The target was the cobalamin B12-binding domain-containing protein from Priestia megaterium.

Target sequence: MATAACDYVLTRFQLSQQQLLQRNRALLFCIEGEEHYLGIKMIAGLMREHGWEVKNLGANLPLPFALKSIEKWDPDVVCLSVSQVHLLPDLQKYIAEIENMPQSPLVLVGSRLLNTHDLSASESSKTIFINHIQAFKDWLLINNKESSTQDKMLVMGEEI

Starting minibinder sequence: HLELLLELLRPAWGFDDDDFDEFEALLLASPEEGNPHASRILAKFREFVESIDDDEEDRYRELRKFLDESLEDFFRLLFP

Predicted starting complex, target first:
């Protein structure tokens, strides 16, 4: 019984240290006009598998509601989905408005359009397009909530 | 055999019955002009199913391995 109590305390300490470093909260949605939602459900599943707290707001989310949700919940990451070329100007508006928020969350963009379009002009230090899902999965391993503090320090030598 | 794939996706990515219908439509759309990612998923899954036995733990582990190995194709399929 004492061993189980010690394990609980150690686990609580590790979780507390991870929360002090980062919260690992993600808000996921498809921009207004985008109805294809299965991709962000896949991303949500991958993030939850790696200890992230995820709110998935689904398809067709208008910008004012997206901004209000970010303000209220204060996520570390916002993941957007867009798959239609005519929505690219709207995507730019979402990115610009989110980057201007004081919360300054990291923006991840999932889009099939990366296969046929050069969207690098929209990338920034705060906005990254998911070009290859394995790279995203590798990024999640580095930011895994259950990783030891020592492992995180060794990996974060490059300040990810 | 597709039922087995859908049962993996329920716990992995939270797919419900409506999501399964949408996913199945994407996976089986226009075989003659079909999505190459869908074709690779189906071919690899069929090959995988033919190689597994009835051991429940081995089956689950092998299905998870299949999902991980096909992850890029799923990504390209599901962000249409």
């Amino acid at each position: 019984m004492a061993t189980a109590a010690c394990d609980y305390v150690l686990t609580r300490f590790q979780l507390s240290q991870q929360q002090l470093l980062q919260r690992n909260r993600a808000l996921l949605f498809c921009i207004e006009g985008e109805e294809h939602y299965l991709g962000i459900k896949m991303i949500a599943g991958l993030m939850r598998e790696h200890g992230w707290e995820v709110k998935n707001l689904g398809a067709n989310l208008p910008l004012p509601f997206a901004l209000k949700s970010i303000e209220k919940w204060d996520p570390d990451v916002v993941c957007l989905s867009v798959s239609q070329v005519h929505l690219l100007p709207d995507l730019q508006k979402y990115i610009a408005e989110i980057e201007n928020m004081p919360q300054s969350p990291l923006v991840l963009v999932g889009s099939r359009l990366l296969n046929t379009h050069d969207l690098s002009a929209s990338e920034s230090s705060k906005t990254i397009f998911i070009n290859h899902i394995q790279a995203f999965k590798d990024w999640l391993l580095i930011n895994n909530k259950e990783s030891s503090t020592q492992d995180k320090m060794l990996v974060m030598g490059e300040e990810i | 055999h597709l039922e087995l794939l859908l049962e993996l996706l329920r716990p992995a990515w939270g797919f419900d019955d409506d999501d399964f219908d949408e996913f199945e439509a994407l996976l089986l759309a226009s075989p003659e002009e079909g999505n190459p990612h869908a074709s690779r998923i189906l071919a690899k899954f069929r090959e995988f199913v033919e190689s597994i036995d009835d051991d429940e733990e081995d089956r689950y582990r092998e299905l998870r391995k299949f999902l991980d190995e096909s992850l890029e194709d799923f990504f390209r399929l599901l962000f249409p």

Nothing was measured in the laboratory: all structures and effects on binding were computed predictions.

Round 1 made the edit Phe75→Trp in the binder's fourth helix, and predicted binding was essentially unchanged. Phe75 had rested against target Met42, Ile130 and Ile133. The larger ring kept Met42 and Ile133 and traded Ile130 for Gly110, Arg112, Asn131 and His132. Contacts also appeared elsewhere, but binder Glu72 and Arg76 lost their hydrogen bonds to the target backbone, possibly cancelling any gain. The starting design remained the current lead.

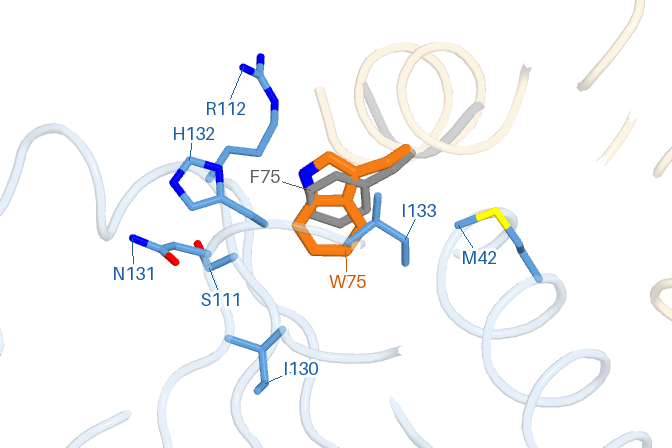
Phe75→Trp, with the old side chain gray, the new one orange and target residues, including Met42, Ile130 and Ile133, blue. Only one of the repeated predictions is pictured each time, with dashes for its possible hydrogen bonds; the text follows the consensus of the predictions, so the two can differ.

In round 2, Phe23→Leu + Phe74→Ser gave a far poorer predicted binder, which could not be placed reliably on the target. The original rings, in helices 2 and 4, had only grazed target Leu38 and Met42, respectively. They may have supported the binder's own fold, although neither edit was tried alone.

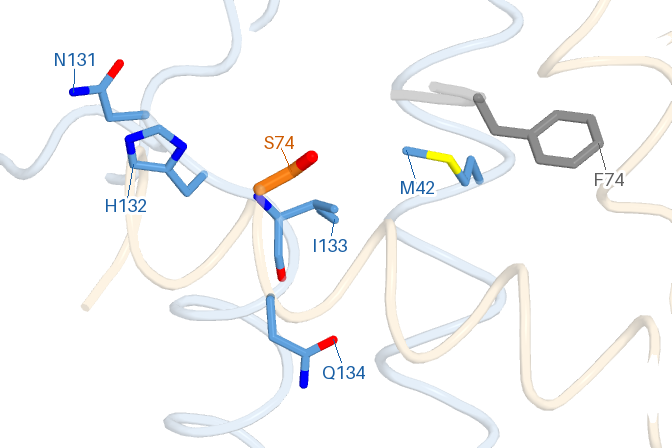
Phe74→Ser, shown with target Met42, His132 and Ile133.

Phe75→Ile, in round 3, came out far behind in the prediction. No dependable binding arrangement emerged, suggesting that a shorter, β-branched side chain could not replace the ring against target Met42, Ile130 and Ile133.

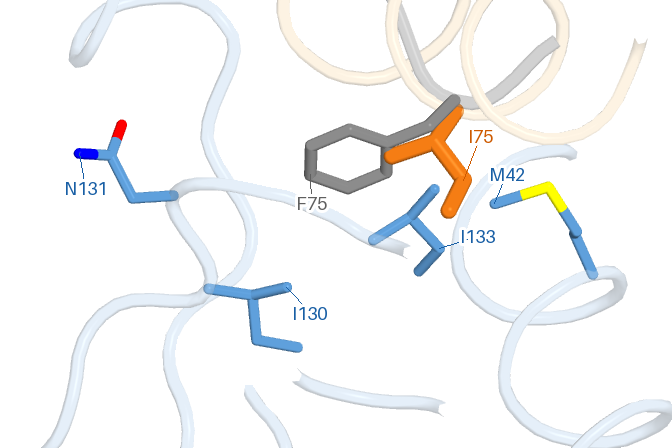
Phe75→Ile beside target Met42, Ile130, Asn131 and Ile133.

Round 4 combined Asp19→Leu + Phe74→Arg, and predicted binding was sharply reduced, with the docking left uncertain. Binder Asp19, in helix 2, had lain against target Leu38, hydrogen-bonded to Tyr37 and formed a salt bridge with Lys41. Leucine could make neither polar interaction, while arginine put a charge at a formerly hydrophobic position. Either change could have been responsible.

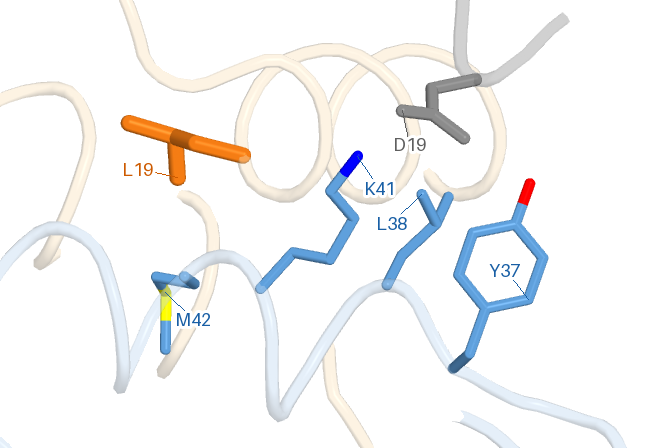
Asp19→Leu with target Tyr37, Leu38, Lys41 and Met42.

The round 5 variant, Phe15→Tyr + Arg64→Thr, underperformed badly in silico and yielded no trustworthy complex. In the current lead, the loop residue Phe15 touched target Leu38, and Arg64 in helix 4 paired with target Glu49. Threonine could not supply that salt bridge, but its effect was inseparable from that of the added tyrosine hydroxyl.

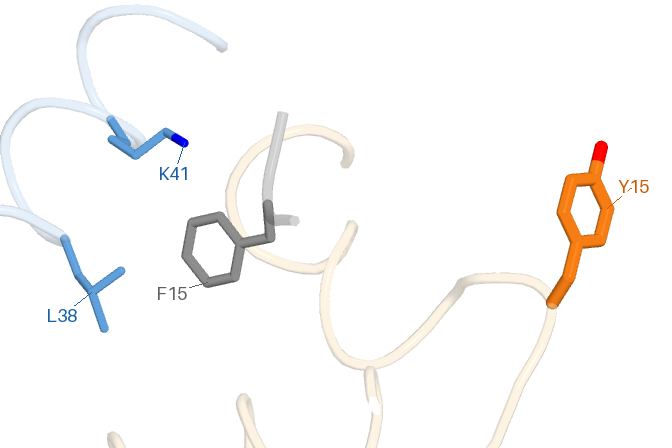
Phe15→Tyr near target Leu38 and Lys41.

Round 6 introduced Asp54→Pro + Pro80→Gln, and predicted binding was improved. Binder position 54, in a loop, had no consistent contact with the target before or after. At the binder's C-terminus, Pro80 had leaned on target His36 and hydrogen-bonded through its backbone to Ser83, whereas glutamine only brushed Ser83 and Arg112. These contacts did not explain the gain, which could have come from either edit. Both were carried forward in the current lead.

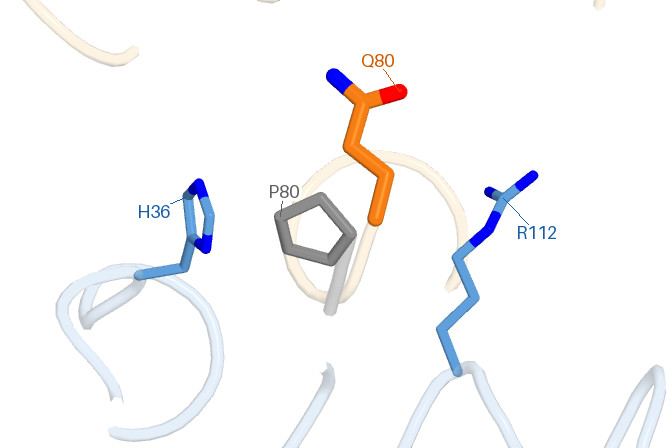
Pro80→Gln with target His36 and Arg112.

In round 7, Phe15→Pro + Arg64→Lys was predicted to be very harmful, and the binder's placement became unreliable. Proline removed a ring that touched target Leu38 and Lys41 in the current lead, and may have distorted the loop. Lysine kept the charge suited to target Glu49 but altered its reach and geometry. The loss could not be assigned to one edit.

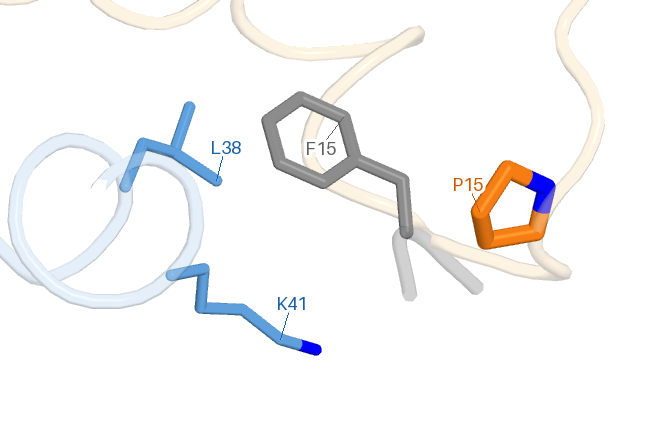
Phe15→Pro alongside target Leu38 and Lys41.

Arg76→Asn, in round 8, produced a poorer predicted binder. From helix 4, arginine had hydrogen-bonded to target Asn115 and the backbone of Asn131. The shorter asparagine instead lay against target Arg112 and hydrogen-bonded to it. Added contacts from binder Phe75 to target Asn131, and from binder Leu78 to target Gly39, apparently did not make up for the exchange.

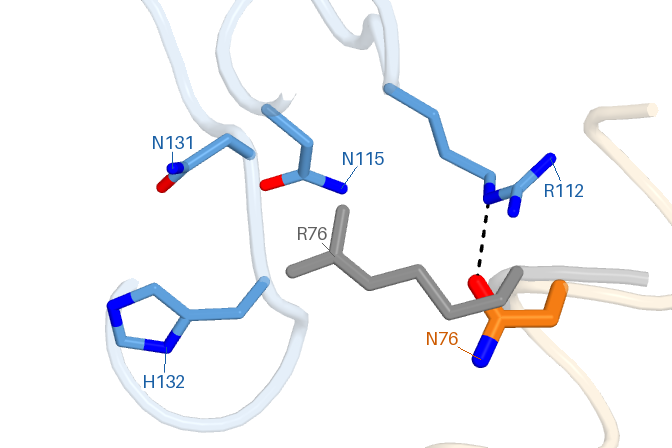
Arg76→Asn among target Arg112, Asn115, Asn131 and His132.

With Asp18→Phe in round 9, predicted binding was greatly reduced and no reliable complex was found. Binder Asp18, in helix 2, had made only glancing contact with target Tyr37, so the interface offered little explanation for so large an effect.

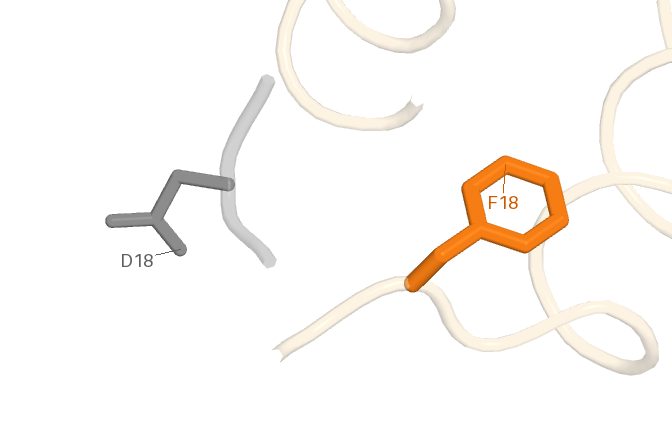
Asp18→Phe, with no target residue near enough to be drawn.

Round 10 tried Glu72→Arg, which fell far behind the current lead in the prediction and left the binding mode unresolved. The helix 4 glutamate had nestled against target Ile133 and hydrogen-bonded to its backbone. Arginine reversed the charge and replaced a hydrogen-bond acceptor with a donor, plausibly breaking that link.

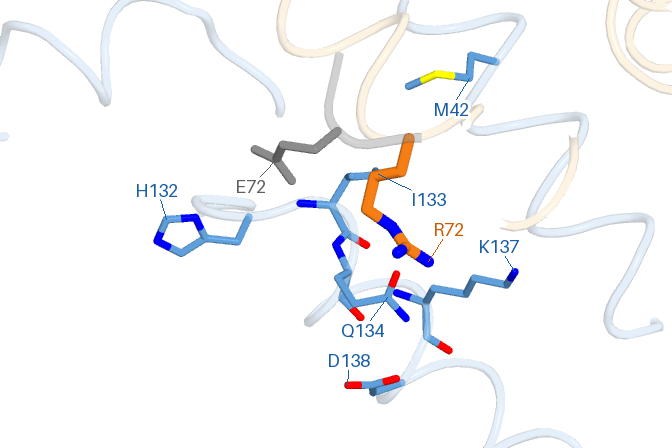
Glu72→Arg near target His132, Ile133, Gln134 and Lys137.

Arg76→Phe + Phe79→His, in round 11, underperformed in silico. Binder Phe76 merely skimmed target Asn115 and Asn131, where arginine had made hydrogen bonds. Near the end of helix 4, His79 retained the contacts of Phe79 with target Gly39, Ile43 and Gly110 but lost Ile40. Binder Glu72 also lost its bond to the backbone of target Ile133. Lost hydrogen bonds and a more polar ring may both have contributed.

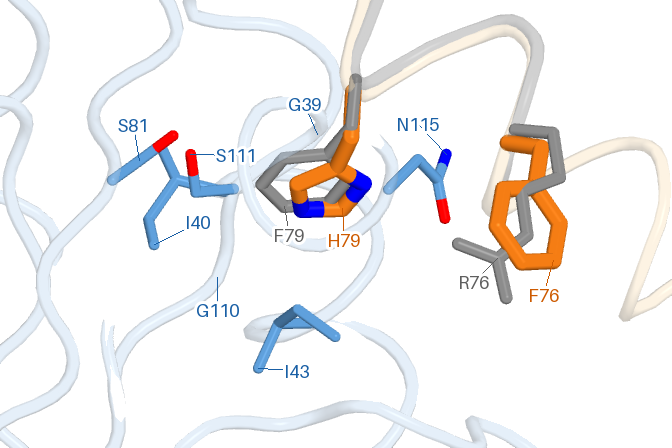
Arg76→Phe + Phe79→His with target Gly39, Ile40, Ile43, Gly110 and Asn115.

Round 12 made the edit Phe75→Leu, giving a much poorer predicted binder whose position on the target was doubtful. Leucine and isoleucine had thus both fared badly where tryptophan was tolerated. The patch formed by target Met42, Ile130 and Ile133 appeared to need a broad aromatic face as well as hydrophobicity.

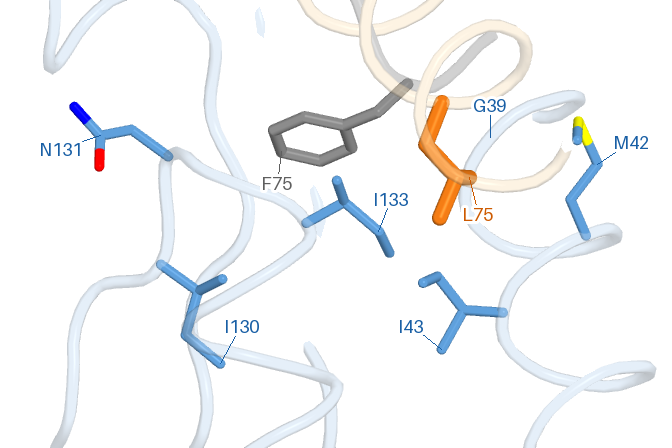
Phe75→Leu amid target Met42, Ile43, Ile130 and Ile133.

In round 13, Phe79→Arg was predicted to be strongly harmful, with no well-defined bound arrangement. The ring had occupied a nonpolar surface made by target Gly39, Ile40, Ile43 and Gly110, which probably offered little to compensate for burying a charge.

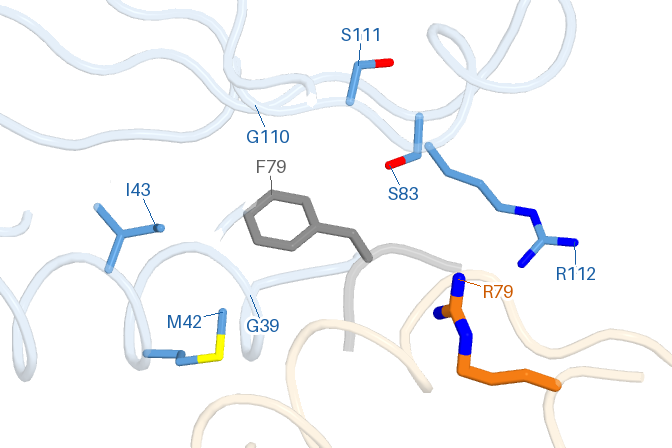
Phe79→Arg with target Gly39, Ile43, Gly110 and Arg112.

Arg64→Ala + Gln80→His, in round 14, came out far behind in the prediction and could not be docked with confidence. Alanine removed the charge that paired with target Glu49, whereas binder Gln80 had only lightly touched target Ser83 and Arg112. Every variant lacking binder Arg64 had done badly, which suggested that it mattered, although each had carried a second edit.

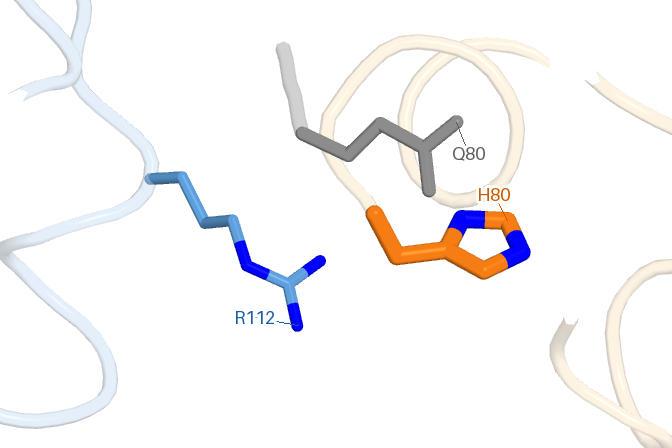
Gln80→His next to target Arg112.

Round 15 tried Leu8→Ile, which outperformed the current lead in silico. Neither side chain at this helix 1 position engaged the target consistently, but binder Leu71 gained a contact with target Met42. A shift in packing within the binder was one possible, indirect explanation. The edit was carried forward.

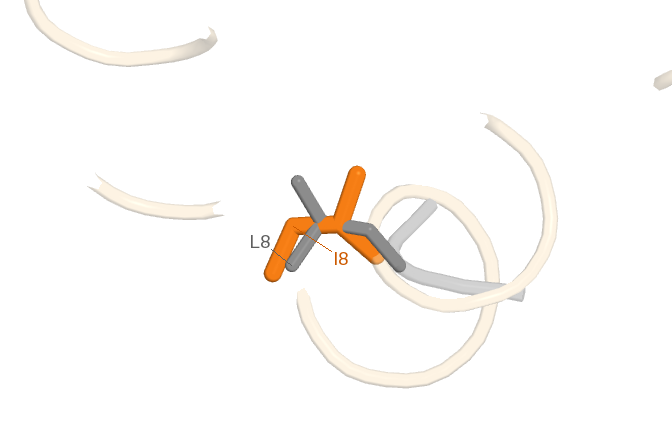
Leu8→Ile, with no target residue within drawing range.

In round 16, Glu22→Arg left predicted binding greatly reduced. The helix 2 glutamate had rested on target Leu38, while arginine turned to Tyr37, lying against it and forming a hydrogen bond. Binder Leu71 also lost its contact with target Met42. The new bond apparently did not offset the lost packing or the reversed charge, and the edit was dropped.

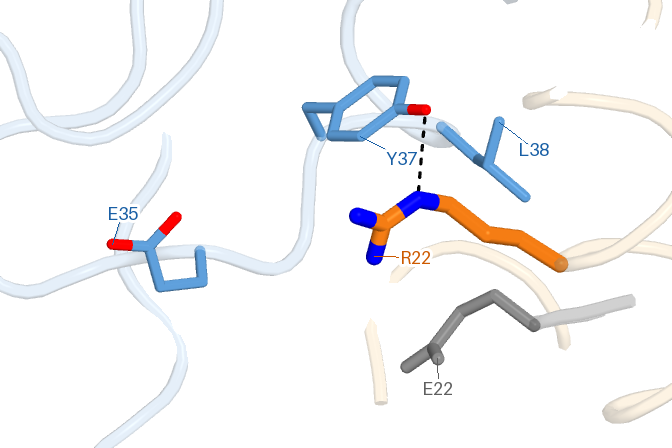
Glu22→Arg with target Glu35, Tyr37 and Leu38.

The best design overall came from round 15 and carried Leu8→Ile + Asp54→Pro + Pro80→Gln. It was a far better predicted binder than the starting design, and its interface was modelled with confidence.

Final sequence: HLELLLEILRPAWGFDDDDFDEFEALLLASPEEGNPHASRILAKFREFVESIDPDEEDRYRELRKFLDESLEDFFRLLFQ

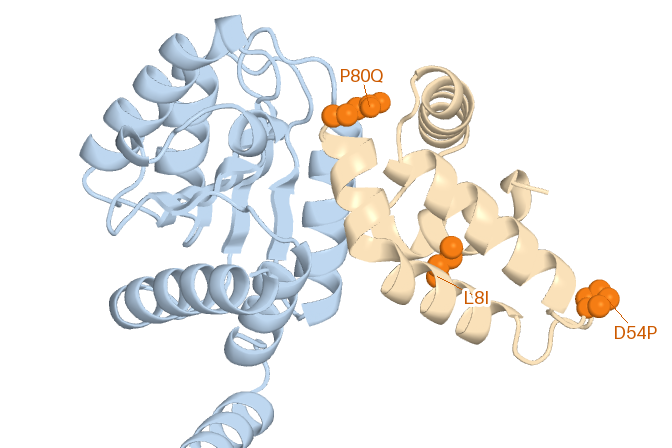
The whole final complex, with the target pale blue, the binder pale orange and the side chains changed from the start as orange spheres.

Overall, the predictions favored a hydrophobic face on binder helix 4: Leu71 against target Met42 and Ile133, an aromatic ring at position 75 (phenylalanine or tryptophan) over the same pair, Leu78 against target Leu38 and Met42, and Phe79 on target Gly39, Ile43 and Gly110. Polar binder residues flanked this face. Glu72 and Arg76 hydrogen-bonded to the target backbone at Ile133 and Asn131, while Arg64 and Asp68 formed salt bridges with target Glu49 and Lys137, respectively.

A second patch placed the binder's aromatic Trp13 on target Met42 and Gly45, its Phe15 and acidic Glu22 on target Leu38, and its acidic Asp19 against target Tyr37 and Lys41, with the backbone of binder Gly14 also bonding to that lysine. Binder positions 13, 14, 68, 71 and 78 were never edited, and 15, 19 and 64 changed only in paired edits, so their requirements were less certain.

The predictions disfavored aliphatic side chains at binder position 75, arginine at 22, 72 or 79, and the loss of Arg76. Light contact did not make a position safe to change, as Asp18→Phe and Phe23→Leu + Phe74→Ser showed. The predicted gains came from edits outside the main contact patches that left the side chains of those patches in place.